# Side-chain changes in a minibinder against a 2-hydroxyacid dehydrogenase domain

The target comes from a *Secundilactobacillus paracollinoides* protein containing a D-isomer specific 2-hydroxyacid dehydrogenase NAD-binding domain. Its site comprises exposed strands with flanking helices and loops, met by the strands and helix of an 82-residue binder.

Target: MGHDLIGATVGIVGYGHIGQAVAKILSSFGVTVLIYNRTHYETAYGEYVDWDTLFKTADFVTLHLAAVPETTKIINAETLALMKPTASLINLARGAIVDEEALE

Starting binder: RSKRRELGSMQISDRISVKASEMELGGIPYLVADVKVKDEDGEKESEYQIIMRNDLPDETEEELLERMARALRLMLMLLKNQ

Computed backbone of the complex, before any changes:
């Protein structure tokens, strides 16, 4: 598992308690951690970047956003198109975060 | 609207299954893996997704599945440790 990640860039979208735990875990695996969150908490585990930079740069994007009205369908066709051709998005959030019409 | 085309499914373990689908969004083909994870009791099931671009011109099906497997291993590691 750790060898799969060496040299990779992992983007964390949502930096609450779960996102911070994810960053801490990833910091032990020789990866670069990029973070997108509205509030910038103090952290030793990654670098805050804007939305576009995160999606354009990451090899893996992990979603840890709360399922609230403000995050409903925030991941849409335009966002997915920013990703590198080799990248993967890992949605660990509730399904309402991704635009269902974009996936259907 | 675009429709998913189912590509196949597999049971990874007693508690984990994956259904792979293909769809086009904004002219870009994607592989979508729907991952279902049952809890230890088998009574609750959570659903997660892996979404990957599928537009590398020289990528074989085996290479695409390897990328999906790599993303799945990361997903499962994160779920185990949260």
């Amino acid at each position: 598992m750790g060898h799969d990640l060496i040299g990779a860039t992992v983007g964390i979208v949502g930096y609450g308690h779960i996102g911070q735990a994810v960053a801490k875990i990833l910091s032990s695996f020789g990866v670069t951690v990029l973070i997108y969150n509205r509030t910038h908490y103090e952290t030793a585990y990654g670098e805050y970047v804007d939305w576009d930079t995160l999606f354009k740069t990451a090899d893996f994007v992990t979603l840890h956003l709360a399922a609230v009205p403000e995050t409903t369908k925030i991941i849409n066709a335009e966002t997915l198109a920013l990703m590198k051709p080799t990248a993967s998005l890992i949605n660990l959030a509730r399904g309402a975060i991704v635009d269902e019409e974009a996936l259907e | 609207r675009s429709k998913r085309r189912e590509l196949g499914s597999m049971q990874i373990s007693d508690r984990i299954s994956v259904k792979a689908s293909e769809m086009e969004l904004g002219g870009i083909p994607y592989l979508v893996a729907d991952v279902k994870v049952k809890d230890e009791d088998g009574e609750k099931e959570s659903e997660y997704q892996i979404i990957m671009r599928n537009d590398l011109p020289d990528e074989t099906e085996e290479e695409l599945l390897e990328r999906m497997a790599r993303a799945l291993r990361l997903m499962l590691m994160l779920l185990k440790n949260q």

All structures are modeled, and every binding outcome is a prediction drawn from them, not a measurement. Each variant changes the running best, initially the starting binder.

## L25Y, Y48F, R53I, R73K

Binder Leu25 rests on target Ala102 and Leu103, and Tyr48 on target Leu92. Arg53 hydrogen-bonds to the target backbone at Ala81 and Met83, while Arg73 pairs with target Asp4. The variant is likely a poorer binder than the running best. Tyr25 shifts toward target Ala77 and Phe48 keeps its contact, but both arginines' polar links disappear, a plausible cost.

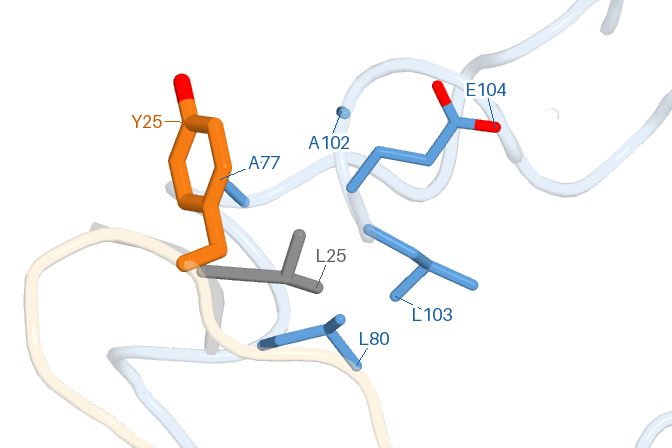
L25Y near target Ala77, Ala102 and Leu103, with the old side chain gray, the new orange and target residues blue. Throughout, dashed lines are the polar contacts of just the one model drawn; the text counts only contacts that most of the models share.

## R1Y, Y48L, I51M, R67L

Binder Arg1 grazes target Glu104, Tyr48 covers target Leu92, Ile51 pairs backbones with target Leu89, and Arg67 hydrogen-bonds to target Thr86. Modeled binding drops sharply. No reliable pose emerges, so contacts cannot explain why.

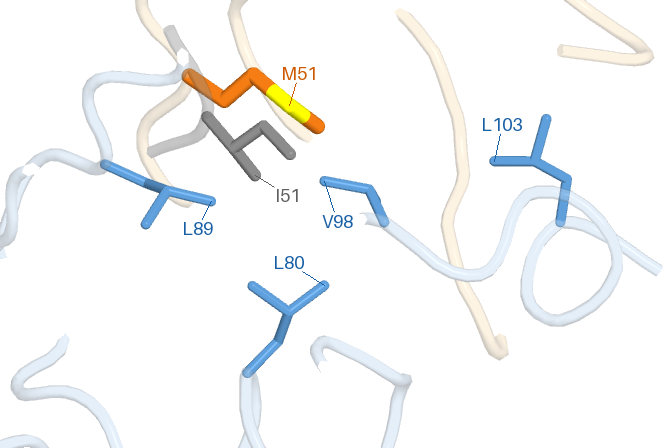
I51M near target Leu89, Val98 and Leu103.

## I51A, R53F, D55S

Binder Ile51 lies against target Leu89 and Leu103, while Arg53 and, marginally, Asp55 meet target Pro85. The prediction looks like a large step backward. Ala51 retains backbone pairing but loses side-chain packing, and Ser55 has no stable partner. Phe53 covers target Met83 to Pro85 but cannot donate arginine's hydrogen bonds. Lost packing and bonding may both contribute.

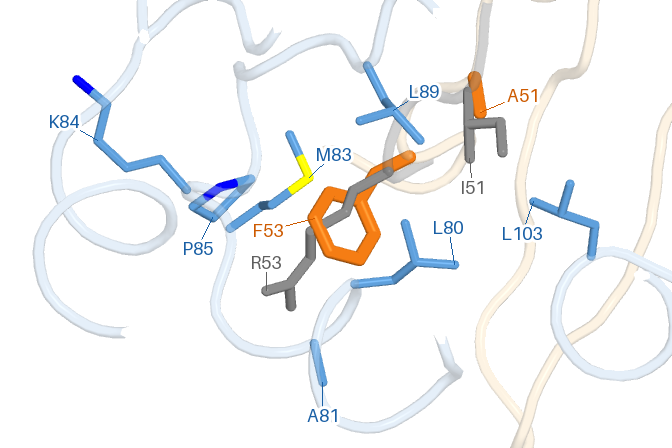
R53F and I51A near target Met83, Pro85 and Leu89.

## I51K, R70N, M77L

Binder Ile51 contacts target Leu89 and Leu103, Arg70 target Asp4 and Phe60, and Met77 target Met1 and Phe29. These changes reduce predicted binding. Lys51 trades leucine packing for a salt bridge to target Glu100, Asn70 only grazes Phe60, and Leu77 loses Met1. The new charge pair apparently cannot offset the losses.

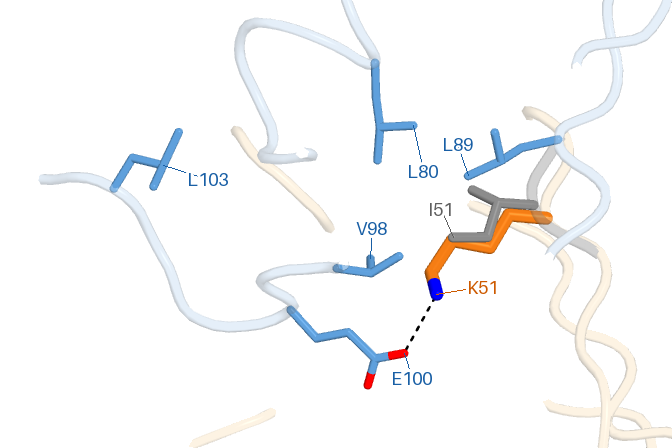
I51K near target Leu89, Glu100 and Leu103.

## L25M, R53E, M75V, M77Q

Binder Leu25 meets target Ala102 and Leu103, Arg53 bonds to the target backbone, Met75 spans target Ile90 and Leu92, and Met77 touches target Met1 and Phe29. The modeled variant is far inferior to the running best. Met25 moves toward target Ala77, Val75 loses Leu92, and Gln77 loses Met1. Glu53 cannot donate to backbone carbonyls, probably compounding the thinner packing.

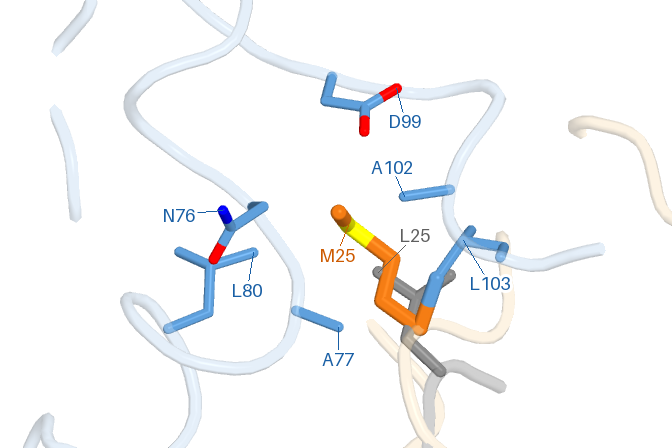
L25M near target Asn76, Ala77 and Leu80.

## R70Q, M77F, N81Q

Binder Arg70 contacts target Asp4 and Phe60, Met77 target Met1 and Phe29, and Asn81 target Ile25. The predicted effect is probably neutral. Gln70 preserves the hydrogen bond to Asp4's backbone, suggesting that charge is dispensable here. Phe77 additionally reaches Ile25, which Gln81 still touches. The variant is not carried forward.

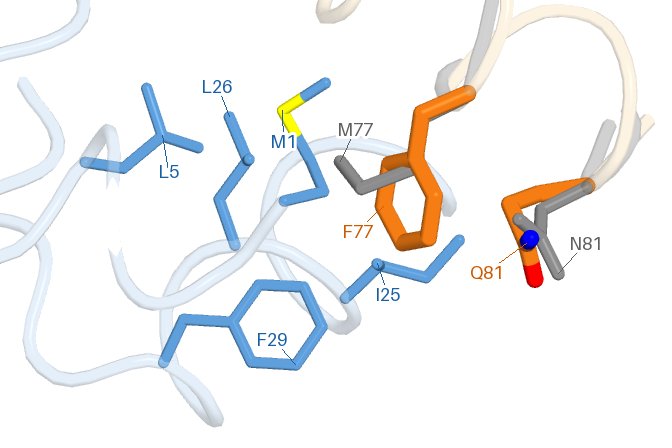
M77F and N81Q near target Met1, Ile25 and Phe29.

## R4E, Y30L, M75H

Binder Arg4 brushes target Leu103, Tyr30 rests on target Leu80, and Met75 covers target Ile90 and Leu92. This is likely a much poorer binder than the running best. Glu4 has no stable contact, while Leu30 and His75 keep their partners. Polar histidine may suit this hydrophobic patch poorly, and neighboring binder Ala71 and Leu79 lose their packing.

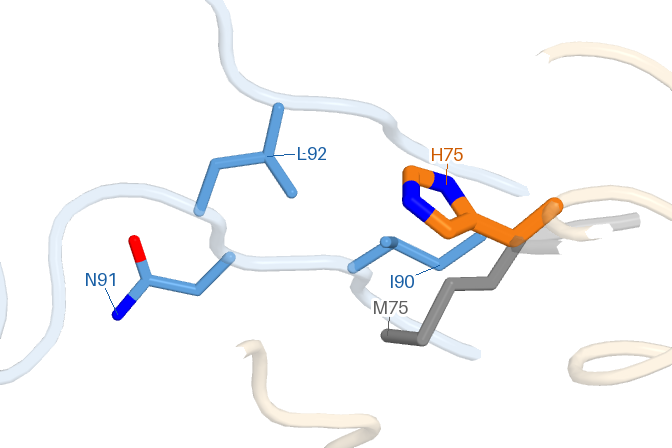
M75H near target Ile90 and Leu92.

## S2P, K19D, M52I, L56I

Binder Ser2 and Lys19 lack stable target contacts, Met52 meets target Ser88, and Leu56 touches target Pro85 and Thr86. Modeled binding rises, and all four changes are carried forward. Their partners stay the same, although binder Met77 gains target Ile25. Isoleucine's preference for extended backbones might help, but the contacts do not explain the gain.

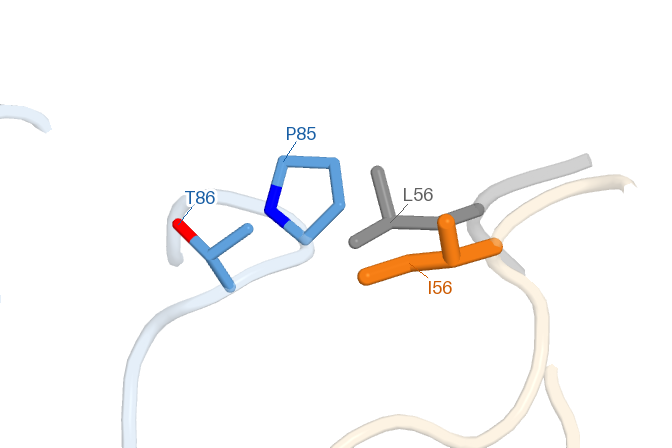
L56I near target Pro85 and Thr86.

## R4L, R53F, I56L

Binder Arg4 now forms a salt bridge with target Glu100, Arg53 bonds to target Met83's backbone, and Ile56 touches target Pro85 and Thr86. The prediction is a major setback. Leu56 keeps its partners, but Leu4 disengages and Phe53 again substitutes packing for hydrogen bonding. Losing both polar anchors is the likely reason.

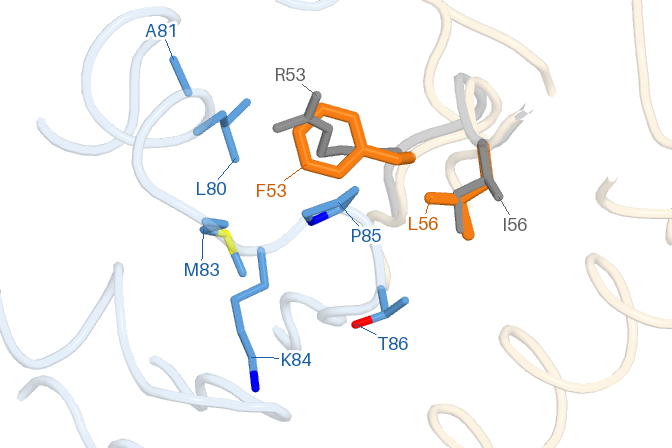
R53F and I56L near target Met83, Pro85 and Thr86.

## I28T, R70K, R73W, M75R

Binder Ile28 touches target Ala81, Arg70 and Arg73 both meet target Asp4, and Met75 spans target Ile90 and Leu92. These changes greatly reduce predicted binding. Thr28 disengages, Lys70 retains only target Phe60, and Trp73 replaces a salt bridge with packing on target Met1, His3 and Leu5. Arg75 loses Leu92 and brings charge to a hydrophobic surface, probably unfavorably.

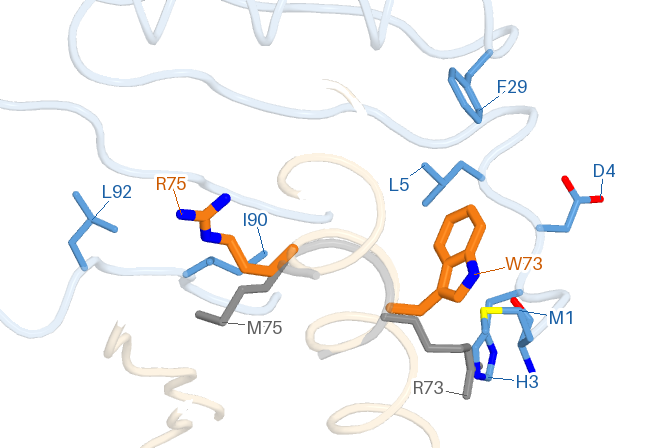
R73W and M75R near target Met1, Asp4, Ile90 and Leu92.

## I51L, R73K, L74N, N81H

Binder Ile51 meets target Leu89, Arg73 target Asp4, and Asn81 target Ile25, while Leu74 sits among target Leu5, Phe60 and Ile90. The variant is predicted to be far inferior to the running best. Leu51 and His81 keep their contacts, but Lys73 loses the salt bridge. Asn74 loses Ile90, and its amide presumably fits badly among nonpolar groups.

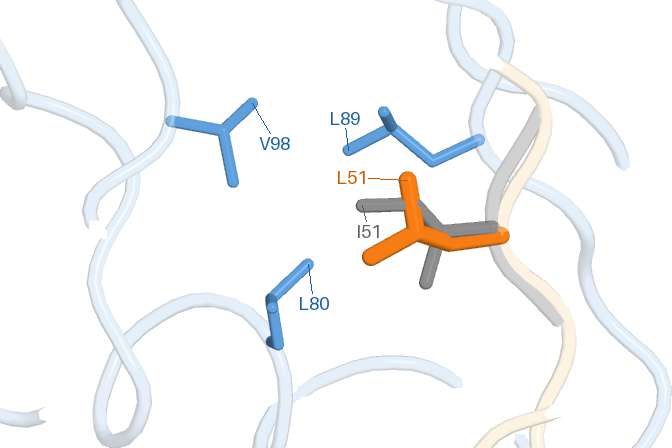
I51L near target Leu80, Leu89 and Val98.

## R4K, Q49N, R73T, L78F

Binder Arg4 and Gln49 engage target Glu100, Arg73 pairs with target Asp4, and Leu78 contacts target Val22 and Leu92. The model indicates a probably worse binder. Phe78 adds target Leu26 and Thr62, and Asn49's side chain bonds to target Asn91 instead. Lys4 and Thr73 form no salt bridges, which may outweigh the added packing.

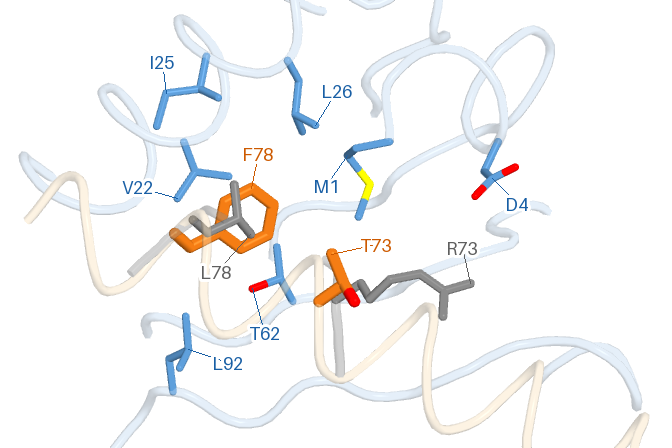
L78F and R73T near target Asp4, Val22, Leu26 and Leu92.

## I51P, A71L, R73N

Binder Ile51 pairs backbones with target Leu89, Ala71 rests on target Ile90, and Arg73 pairs with target Asp4. The variant is likely a far poorer binder than the running best. No dependable pose is found. Proline lacks the amide hydrogen used in strand pairing, and Leu71 could crowd the interface, but both explanations are conjecture.

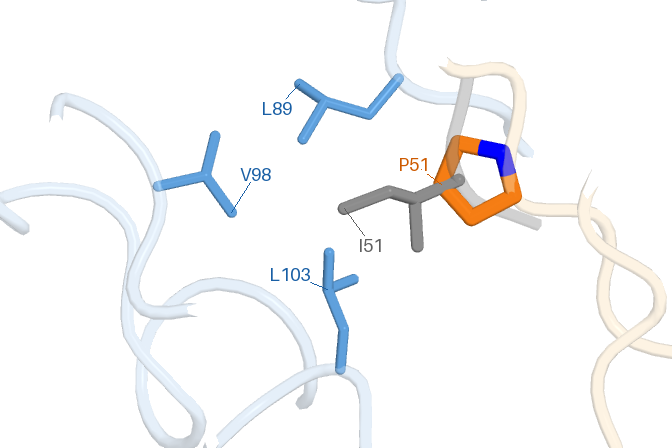
I51P near target Leu89, Val98 and Leu103.

## G26L, L74F, M75E

Binder Gly26 skims target Ala77, Leu74 contacts target Leu5, Phe60 and Ile90, and Met75 covers target Ile90 and Leu92. Modeled binding falls steeply. Leu26 meets target Ala77 and Glu78, and Phe74 adds target Val10 and Leu26. Glu75 keeps its partners, but a carboxylate against these hydrophobic residues is probably costly.

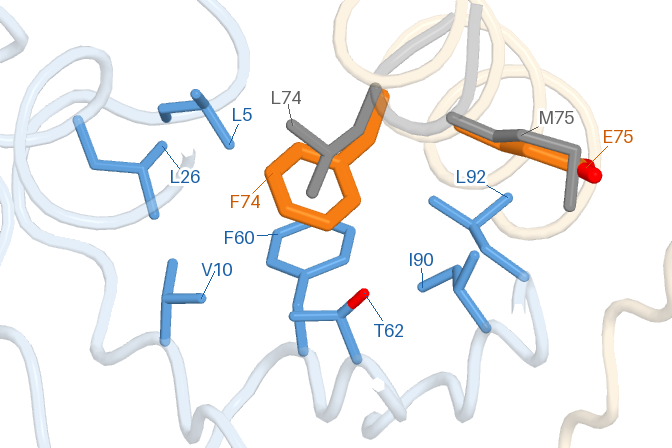
L74F and M75E near target Phe60, Ile90 and Leu92.

## E24Q, Y48I, Q49R, L79E

Binder Glu24 grazes target Glu104, Tyr48 and Leu79 flank target Leu92, and Gln49 bonds to target Asn91 and Glu100. The prediction looks like a large step backward. Ile48 retains Leu92, but Gln24 and Glu79 disengage, and Arg49 keeps only its backbone pairing. The lost hydrogen bond and new charge near Leu92 may both matter.

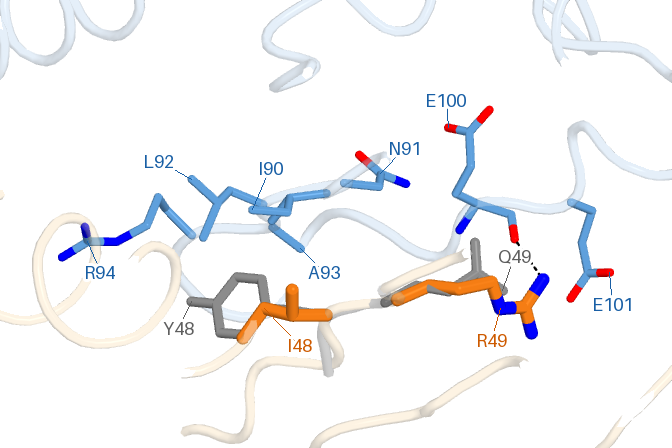
Q49R and Y48I near target Asn91, Leu92 and Glu100.

## R1S, E24K, L79V

Binder Arg1 and Glu24 brush target Glu104, while Leu79 rests on target Leu92. These changes leave predicted binding about the same and are not retained. Ser1 has no stable partner, Lys24 grazes target Ala102 and Leu103, and Val79 scarcely reaches Leu92. Close packing at 79 thus appears dispensable.

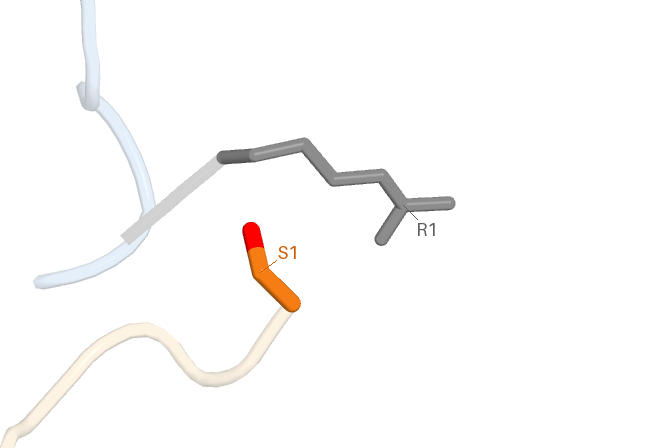
R1S, with the old binder overlaid on the new pose and no target residue near enough to draw.

## R1S, K3N, M77F

Binder Arg1 and Lys3 skim target Glu104, and Met77 contacts target Met1, Ile25 and Phe29. The modeled variant is superior to the running best, and all three changes are kept. Ser1 hydrogen-bonds to target Glu100, while Asn3 bonds to its backbone and touches target Ala102. Phe77 keeps methionine's partners. Since R1S and M77F each appeared in neutral variants, Asn3 may help anchor the terminus, though no variant isolates it.

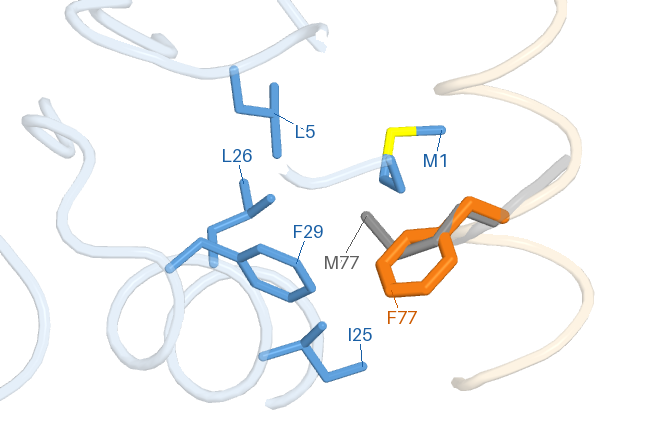
M77F near target Met1, Ile25 and Phe29.

## The final design and the target's preferences

The overall best carries R1S, S2P, K3N, K19D, M52I, L56I and M77F. It has a confidently modeled interface and is predicted to bind far better than the start.

Final binder: SPNRRELGSMQISDRISVDASEMELGGIPYLVADVKVKDEDGEKESEYQIIIRNDIPDETEEELLERMARALRLMLFLLKNQ

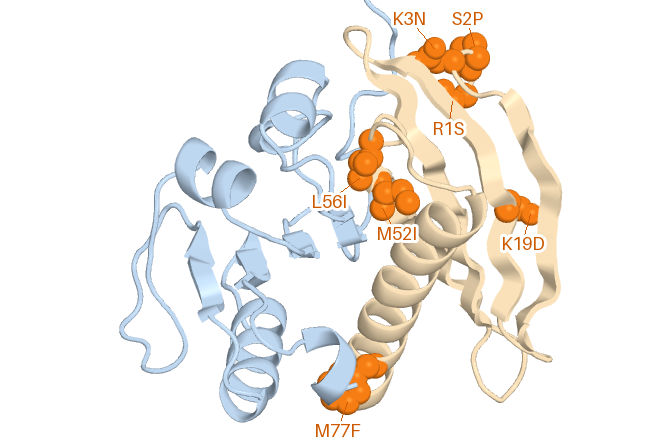
The final complex, with the target pale blue, the binder pale orange and side chains differing from the start as orange spheres.

Because changes came in groups, individual preferences remain inferences. The predictions favor a binder strand pairing through Gln49 and Ile51 with target Asn91 and Leu89. Beside it, they favor a hydrophobic helix face: small Ala71, Leu74, Met75 and Leu78 over target Phe60, Ile90 and Leu92, with phenylalanine or methionine at 77 against target Phe29.

At the rim, they favor binder Arg53 bonding to target Met83's backbone, Arg73 pairing with target Asp4, and Ser1, Asn3 and Arg4 engaging target Glu100. Binder positions 24, 70, 79 and 81 tolerate some substitution. The predictions disfavor replacing Ile51, placing polar or charged groups at 74 or 75, and trading the anchoring arginines for extra hydrophobic contact.